Editing a minibinder against a Mesorhizobium amidohydrolase

The binder covers a mostly helical surface on an amidohydrolase from Mesorhizobium. Aromatic and aliphatic side chains make up much of this patch, with polar and charged groups along one side.

Target sequence: MSNFVLIENGVVVQSDRTGDQPGGFTAAPEEVCPGYLFDGQIFTAPDPSPPERPMVPKSVVQARIIEAGKMPDAYAALTQNAVYFARWFAPDRPEVYCDDPDAIQLVTALGLDPNAILAPA

Starting binder, 80 residues: NNPEEERKRRIREIGEEANETIVELIGRALEARDSGEISPSEFIREVEKLQKYYAAIMKPLYPSPEAAERILEELRRAFA

Co-folded model of the target and the binder:
Amino acid sequence: MSNFVLIENGVVVQSDRTGDQPGGFTAAPEEVCPGYLFDGQIFTAPDPSPPERPMVPKSVVQARIIEAGKMPDAYAALTQNAVYFARWFAPDRPEVYCDDPDAIQLVTALGLDPNAILAPA
Amino acid sequence: NNPEEERKRRIREIGEEANETIVELIGRALEARDSGEISPSEFIREVEKLQKYYAAIMKPLYPSPEAAERILEELRRAFA
Repeated sequence: MSNFVLIENGVVVQSDRTGDQPGGFTAAPEEVCPGYLFDGQIFTAPDPSPPERPMVPKSVVQARIIEAGKMPDAYAALTQNAVYFARWFAPDRPEVYCDDPDAIQLVTALGLDPNAILAPA
Repeated sequence: NNPEEERKRRIREIGEEANETIVELIGRALEARDSGEISPSEFIREVEKLQKYYAAIMKPLYPSPEAAERILEELRRAFA
């Protein structure tokens, strides 16, 4: 199959597989797509994208804190600020990132392991 | 069978029910604010009431889950 690509500043920015070579396009192996690098001789796949940031339900986090016996300490942190309290319990945001800095700080202050408490469900 | 495990289960259930109730009530308050039914300052005062109930439930949760449950029932009644 024919694959023709447009290269700008050493990066493939467009591919054309319709049959005829467009002006300014270079013939390329079939696997080459936008994002590939070209050094004048060789096409190289880009580094893979970073993984997605995992999330965990807030209800699961709360259940883990309750089972650890730390909920009385946690409520003190949750009730210091009305805005944070409302955001934590807001029904339209039922999850928190497992790497959320505020959640890690809370769990660590409770003497619990963030890797265990904030682990994905 | 195991009284200590039954107690832990009871504490977990009351704590989870309290958390779910707060989520529901925060949701109602957010909807009321977003519709203009209450002002932003009225919304904050509602959240502060909920904070007080939450603290009042969680403080006795481990030593007296029955007391925590009664306050949770009072919260549900007050905001029914």

The binder's first two helices and the following loop lie across target residues that include Met71, Tyr75, Phe85 and Phe89. Binder Asn19 hydrogen bonds to target Gln62, and binder Arg12 forms a salt bridge with target Glu67. All structures and outcomes here are computed predictions, not laboratory measurements. Each candidate is made from, and compared with, the best design so far, called the parent sequence. Edits always refer to the binder.

Candidate 1. If the binder takes I26V and L30I, both in helix 1, the complex is predicted to form about as readily. The shorter Val26 keeps target Ala86 and Phe89 but no longer reaches Phe85, while Ile30 meets target Ala90 as leucine does. Binder Tyr54 also picks up target Leu78. These conservative swaps appear to be tolerated, and the parent sequence stays.

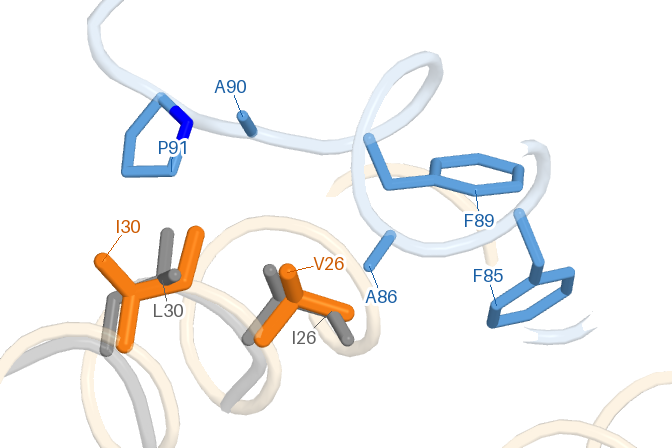
I26V and L30I near target Phe85, Ala86, Phe89 and Ala90, with old side chains in gray, new ones in orange and target residues in blue. Only one of the repeated predictions is pictured each time, with dashes for its possible hydrogen bonds; the description keeps to bonds found in a majority of the models.

Candidate 2. With V23Y in helix 1 and F43V in helix 2, predicted affinity falls sharply. In the parent sequence, Val23 fits against target Phe89 and Pro91, and Phe43 covers target Ala86. The candidate cannot be placed reliably, so its contacts are unknown. Tyrosine may crowd the first site, or valine may leave a gap at the second.

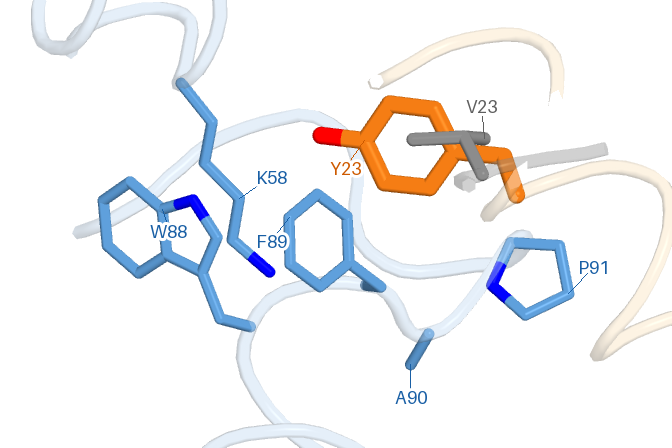
V23Y with target Lys58, Trp88, Phe89 and Pro91.

Candidate 3. With N19H in helix 1 and E74A in helix 3, the binder is expected to bind much better. His19 keeps asparagine's hydrogen bond to target Gln62 and its contact with Phe89, and also reaches Lys58 and Ser59. Binder Tyr54 and the Gly15 backbone gain hydrogen bonds to Gln62, and Tyr54 adds target Leu78. Position 74 has no consistent target contact either way, so the likelier cause is histidine, which combines a flat packing surface with polar nitrogens. Both edits enter the parent sequence.

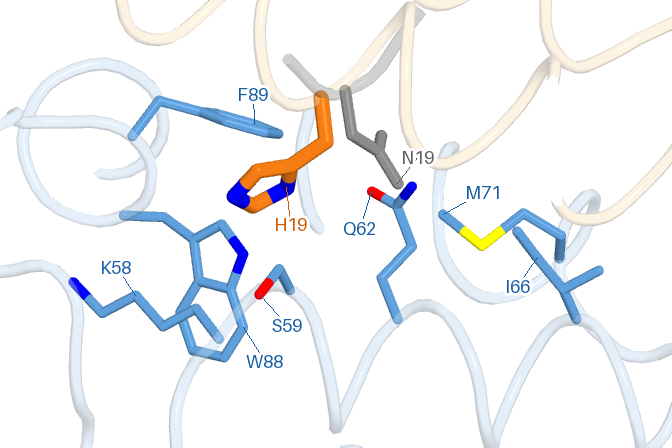
N19H among target Lys58, Ser59, Gln62 and Phe89.

Candidate 4. H19W and I26S, both in helix 1, seem to diminish modelled affinity greatly, and no dependable complex emerges. Tryptophan may be too bulky for the space His19 occupies beside target Gln62. Serine, meanwhile, removes the hydrophobic side chain that meets target Phe85, Ala86 and Phe89. Either could be responsible.

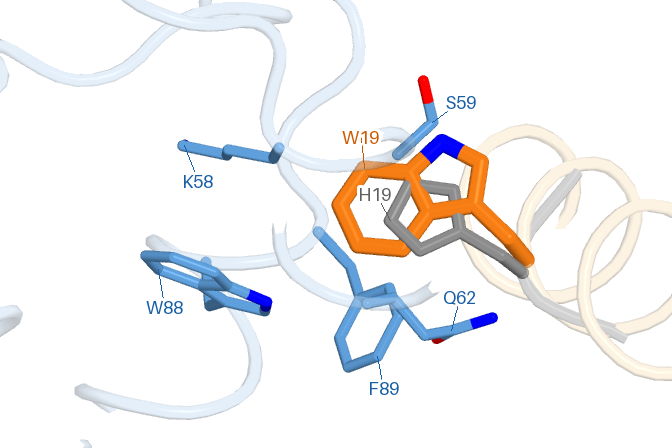
H19W beside target Lys58, Ser59, Gln62 and Phe89.

Candidate 5. Predicted affinity following K8M in helix 1 and Q51A in helix 2 turns out higher. Lys8 has no lasting target contact, whereas Met8 rests against target Glu67. Ala51 retains target Thr79 and Phe85, but gives up glutamine's contact with Ala82 and its hydrogen bond to the Asn81 backbone. That bond looks dispensable. The gain could come from methionine's added packing, alanine's compact, helix-friendly shape, or both, and the two edits are carried forward.

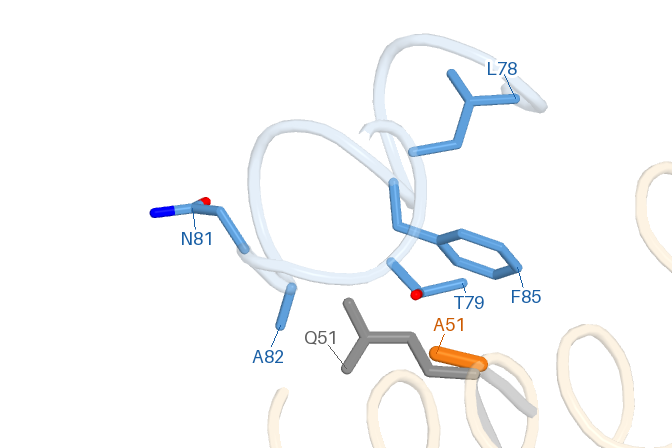
Q51A near target Thr79, Asn81, Ala82 and Phe85.

Candidate 6. The model estimates that G15Y and I22M, both in helix 1, weaken binding severely. It finds no convincing placement. In the parent sequence, Gly15 comes close enough for its backbone to hydrogen bond to target Gln62, so a tyrosine ring might force the chains apart. Methionine may also fit differently from Ile22 against target Phe85 and Phe89.

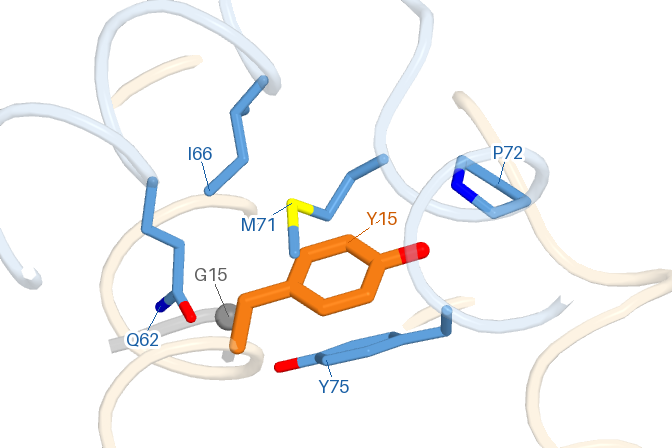
G15Y with target Gln62, Ile66, Met71 and Tyr75.

Candidate 7. If the binder takes Y54I in helix 2 and L61Y in the following loop, the complex is predicted to form far less readily. Ile54 keeps target Tyr75 and Phe85 and adds Thr79, but loses Met71, Phe89 and the hydrogen bond to Gln62. Tyr61 keeps target Met71 but loses Ile66. Other contacts shift, with binder His19 leaving target Lys58 and Ser59. Isoleucine plausibly lacks the reach, as well as the hydroxyl, that tyrosine uses here.

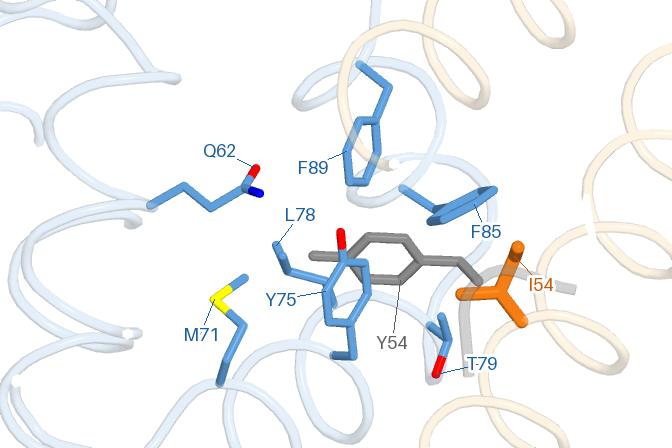
Y54I among target Gln62, Met71, Tyr75, Phe85 and Phe89.

Candidate 8. With I44M and M58R, both in helix 2, expected affinity drops steeply, and the binding arrangement becomes uncertain. In the parent sequence, Ile44 only grazes target Ala82 and Val83, while Met58 nestles against target Met71 and Tyr75. Placing a charge in that hydrophobic spot is the more obvious suspect, though it is not tested alone.

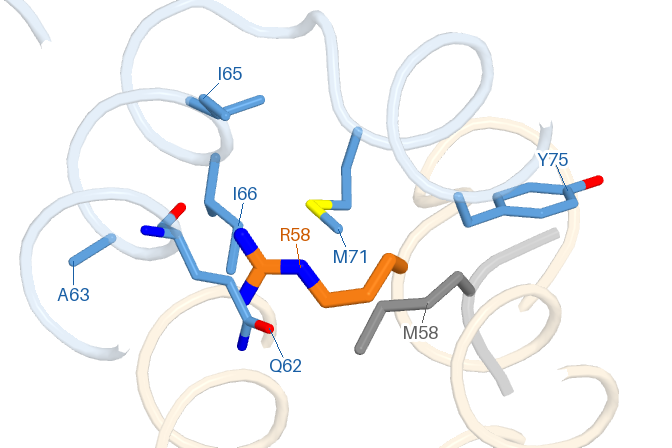
M58R laid onto the parent sequence's pose, near target Ile66, Met71 and Tyr75.

Candidate 9. With V47A in helix 2 and Y62P in the loop, the binder is predicted to bind much worse. Val47 sits against target Ala82 and Ala86, whereas Ala47 only brushes Ala82 and Phe85. Binder Tyr62 hydrogen bonds to the target Ile66 backbone and lies along Ile66, Gly69, Met71 and Pro72. Proline holds none of these, and neighbouring binder Leu61 loses its contacts too. Both edits remove packing, and proline may also reshape the loop.

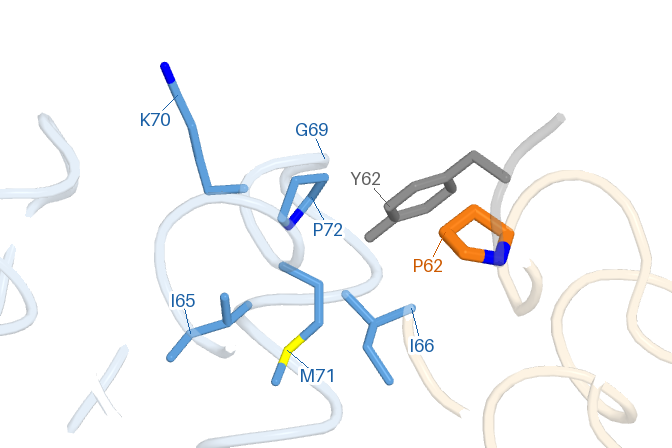
Y62P near target Ile66, Gly69, Met71 and Pro72.

Candidate 10. G15S in helix 1 and Y54E in helix 2 seem to cut computed affinity drastically, leaving no trustworthy structure to inspect. Serine adds a side chain where the Gly15 backbone approaches target Gln62. Glutamate puts a negative charge where the Tyr54 ring meets target Met71, Tyr75, Phe85 and Phe89, neighbours poorly suited to compensate it.

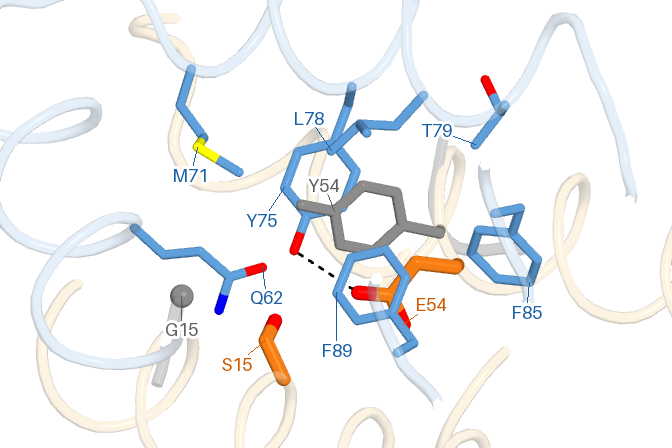
Y54E and G15S with target Gln62, Met71, Tyr75, Phe85 and Phe89.

Candidate 11. Modelled affinity after H19N and G27E, both in helix 1, comes out much lower. Asn19 still touches target Gln62 and Phe89, but loses the hydrogen bond and the reach to Lys58 and Ser59. Glu27 makes fuller contact with target Pro91 than glycine does, while binder Ile26 loses target Phe89. This supports a role for histidine in candidate 3, although the glutamate may contribute to the drop.

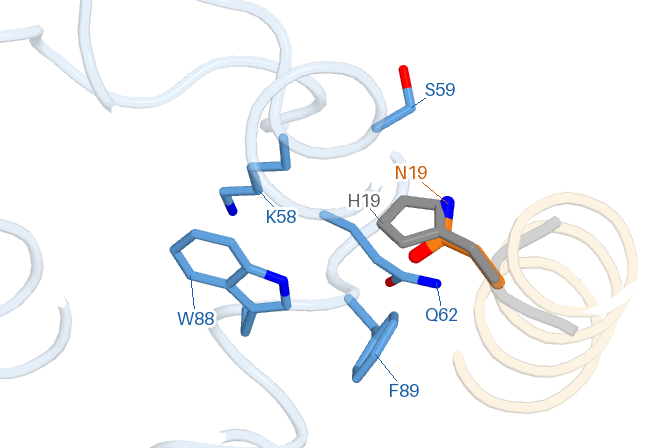
H19N beside target Lys58, Ser59, Gln62 and Phe89.

Candidate 12. By the model's estimate, R12L and H19D, both in helix 1, reduce binding substantially. Leu12 trades the salt bridge with target Glu67 for contact with Ile66. Asp19 hydrogen bonds to target Gln62 and touches Phe89, but misses Lys58 and Ser59. Binder Tyr54 loses its own bond to Gln62, and binder Met8 leaves Glu67. Keeping the hydrogen bond at position 19 is apparently not enough to offset these losses.

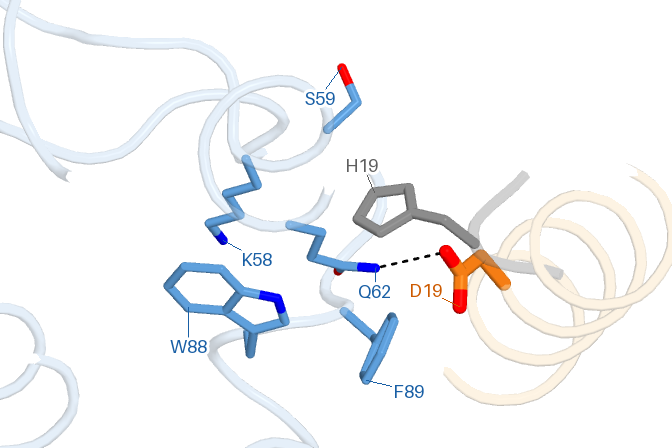
H19D with target Lys58, Ser59, Gln62 and Phe89.

Candidate 13. If the binder takes S41E and A51M, both in helix 2, the complex is expected to form much less readily. No reliable pose is found. Ser41 has no regular target contact, while Ala51 sits against target Thr79 and Phe85. Methionine might fit badly there, but the similarly sized glutamine is accommodated in earlier designs, so size alone does not explain the result.

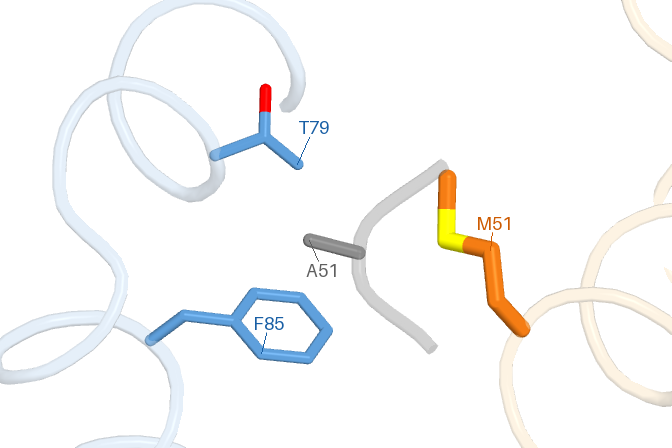
A51M laid onto the parent sequence's pose, beside target Thr79 and Phe85.

Candidate 14. With E16A and I26V, both in helix 1, predicted affinity rises. Position 16 only skims target Gln62 before and after. Val26 again keeps target Ala86 and Phe89 while releasing Phe85, which binder Val47 now contacts. Binder Leu30 gains target Ala90, and binder Leu61 loses target Met71. Since I26V is part of the neutral candidate 1, the benefit may come from alanine or from the changed background; the contacts do not settle it. Both edits join the parent sequence.

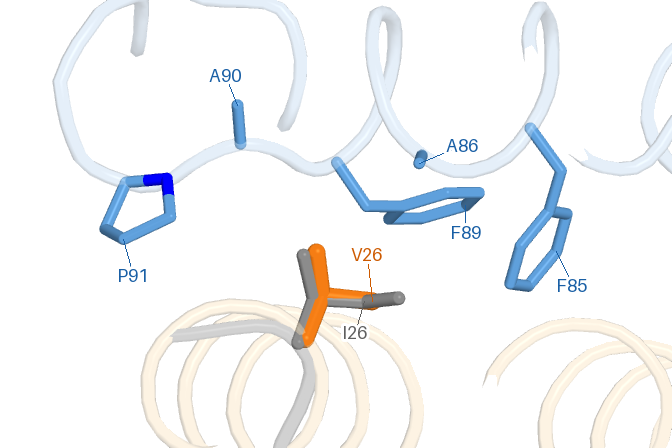
I26V near target Phe85, Ala86 and Phe89.

Candidate 15. With G15A in helix 1 and K59D in helix 2, the modelled binder binds far worse. Ala15 makes only glancing contact with target Gln62 and Ile66, and the backbone hydrogen bond disappears. Asp59 hydrogen bonds to target Tyr75 in place of lysine's packing. Binder Met8, Leu30 and Tyr54 lose target Glu67, Ala90 and Met71, respectively. Even a methyl group at position 15 may disturb how the helix sits.

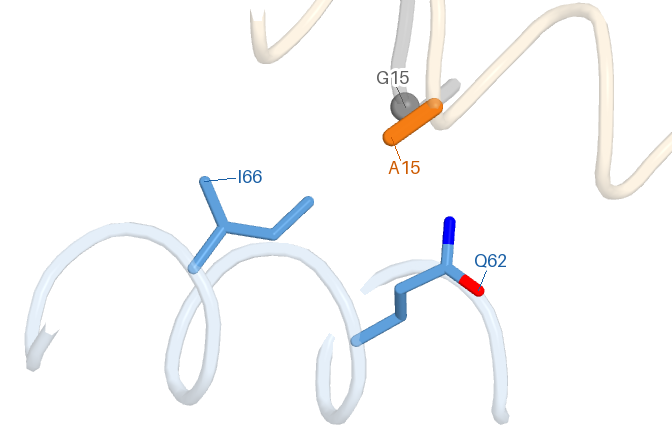
G15A beside target Gln62 and Ile66.

Candidate 16. G15F in helix 1 and K59R in helix 2 appear to lower predicted affinity greatly, with no credible placement on the target. Arginine preserves the charge and long side chain of Lys59, which lies against target Tyr75. Suspicion therefore falls on the phenylalanine, probably too large for glycine's close approach to target Gln62.

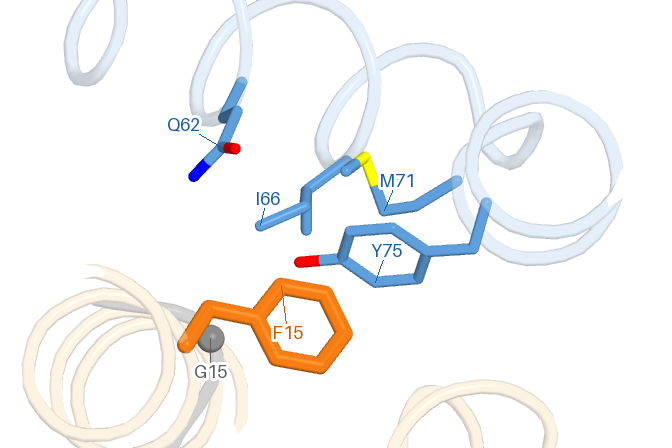
G15F with target Gln62, Ile66, Met71 and Tyr75.

Candidate 17. Computed affinity following E48T and Y54L, both in helix 2, turns out lower. Position 48 stays in marginal contact with target Ala82. Leu54 keeps target Tyr75, Phe85 and Phe89 but loses Met71 and the hydrogen bond to Gln62, and binder Ala55 and Lys59 slip off Tyr75. Leucine seems to cover only part of tyrosine's role, and the parent sequence stays.

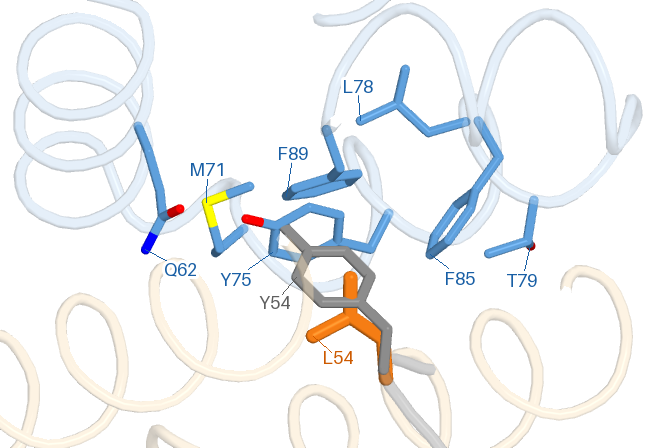
Y54L among target Gln62, Met71, Tyr75, Phe85 and Phe89.

The best design overall is candidate 14, which carries K8M, E16A, N19H, I26V, Q51A and E74A. It is predicted to bind far better than the starting design, with a confidently modelled interface.

Final sequence: NNPEEERMRRIREIGAEAHETIVELVGRALEARDSGEISPSEFIREVEKLAKYYAAIMKPLYPSPEAAERILEALRRAFA

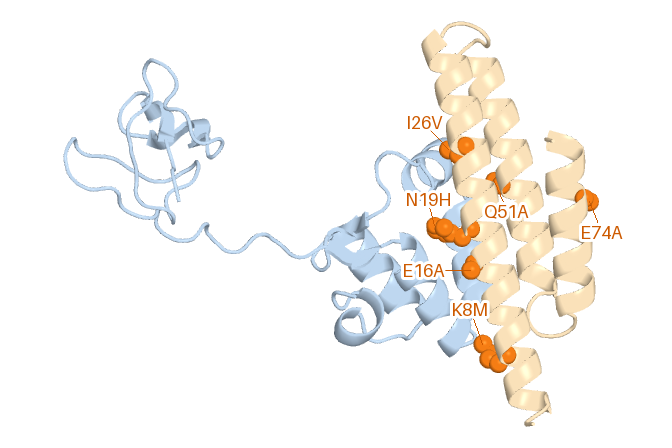
The final complex, with the target in pale blue, the binder in pale orange and side chains that differ from the start as orange spheres.

So what does this target want? Since the edits come in pairs, individual preferences remain inferences. The predictions favor surrounding target Gln62 with hydrogen bonds from binder Gly15, His19 and Tyr54. Glycine allows a close backbone approach, histidine also reaches target Lys58 and Ser59, and tyrosine spans target Met71, Tyr75, Phe85 and Phe89.

Around that centre, they favor hydrophobic binder residues: Ile22, Val23, Val26, Leu30, Phe43, Val47 and Ala51 along the target stretch from Thr79 to Pro91, and Met58 against target Met71 and Tyr75. Near target Ile66 and Glu67, the favored design has Met8 for packing, Arg12 for the salt bridge, and Leu61 and Tyr62 in the loop.

The predictions argue against any tested replacement of binder Gly15, His19 or Tyr54, and suggest avoiding charge at positions 54 and 58, serine at 26, a bulky ring at 23 and proline at 62.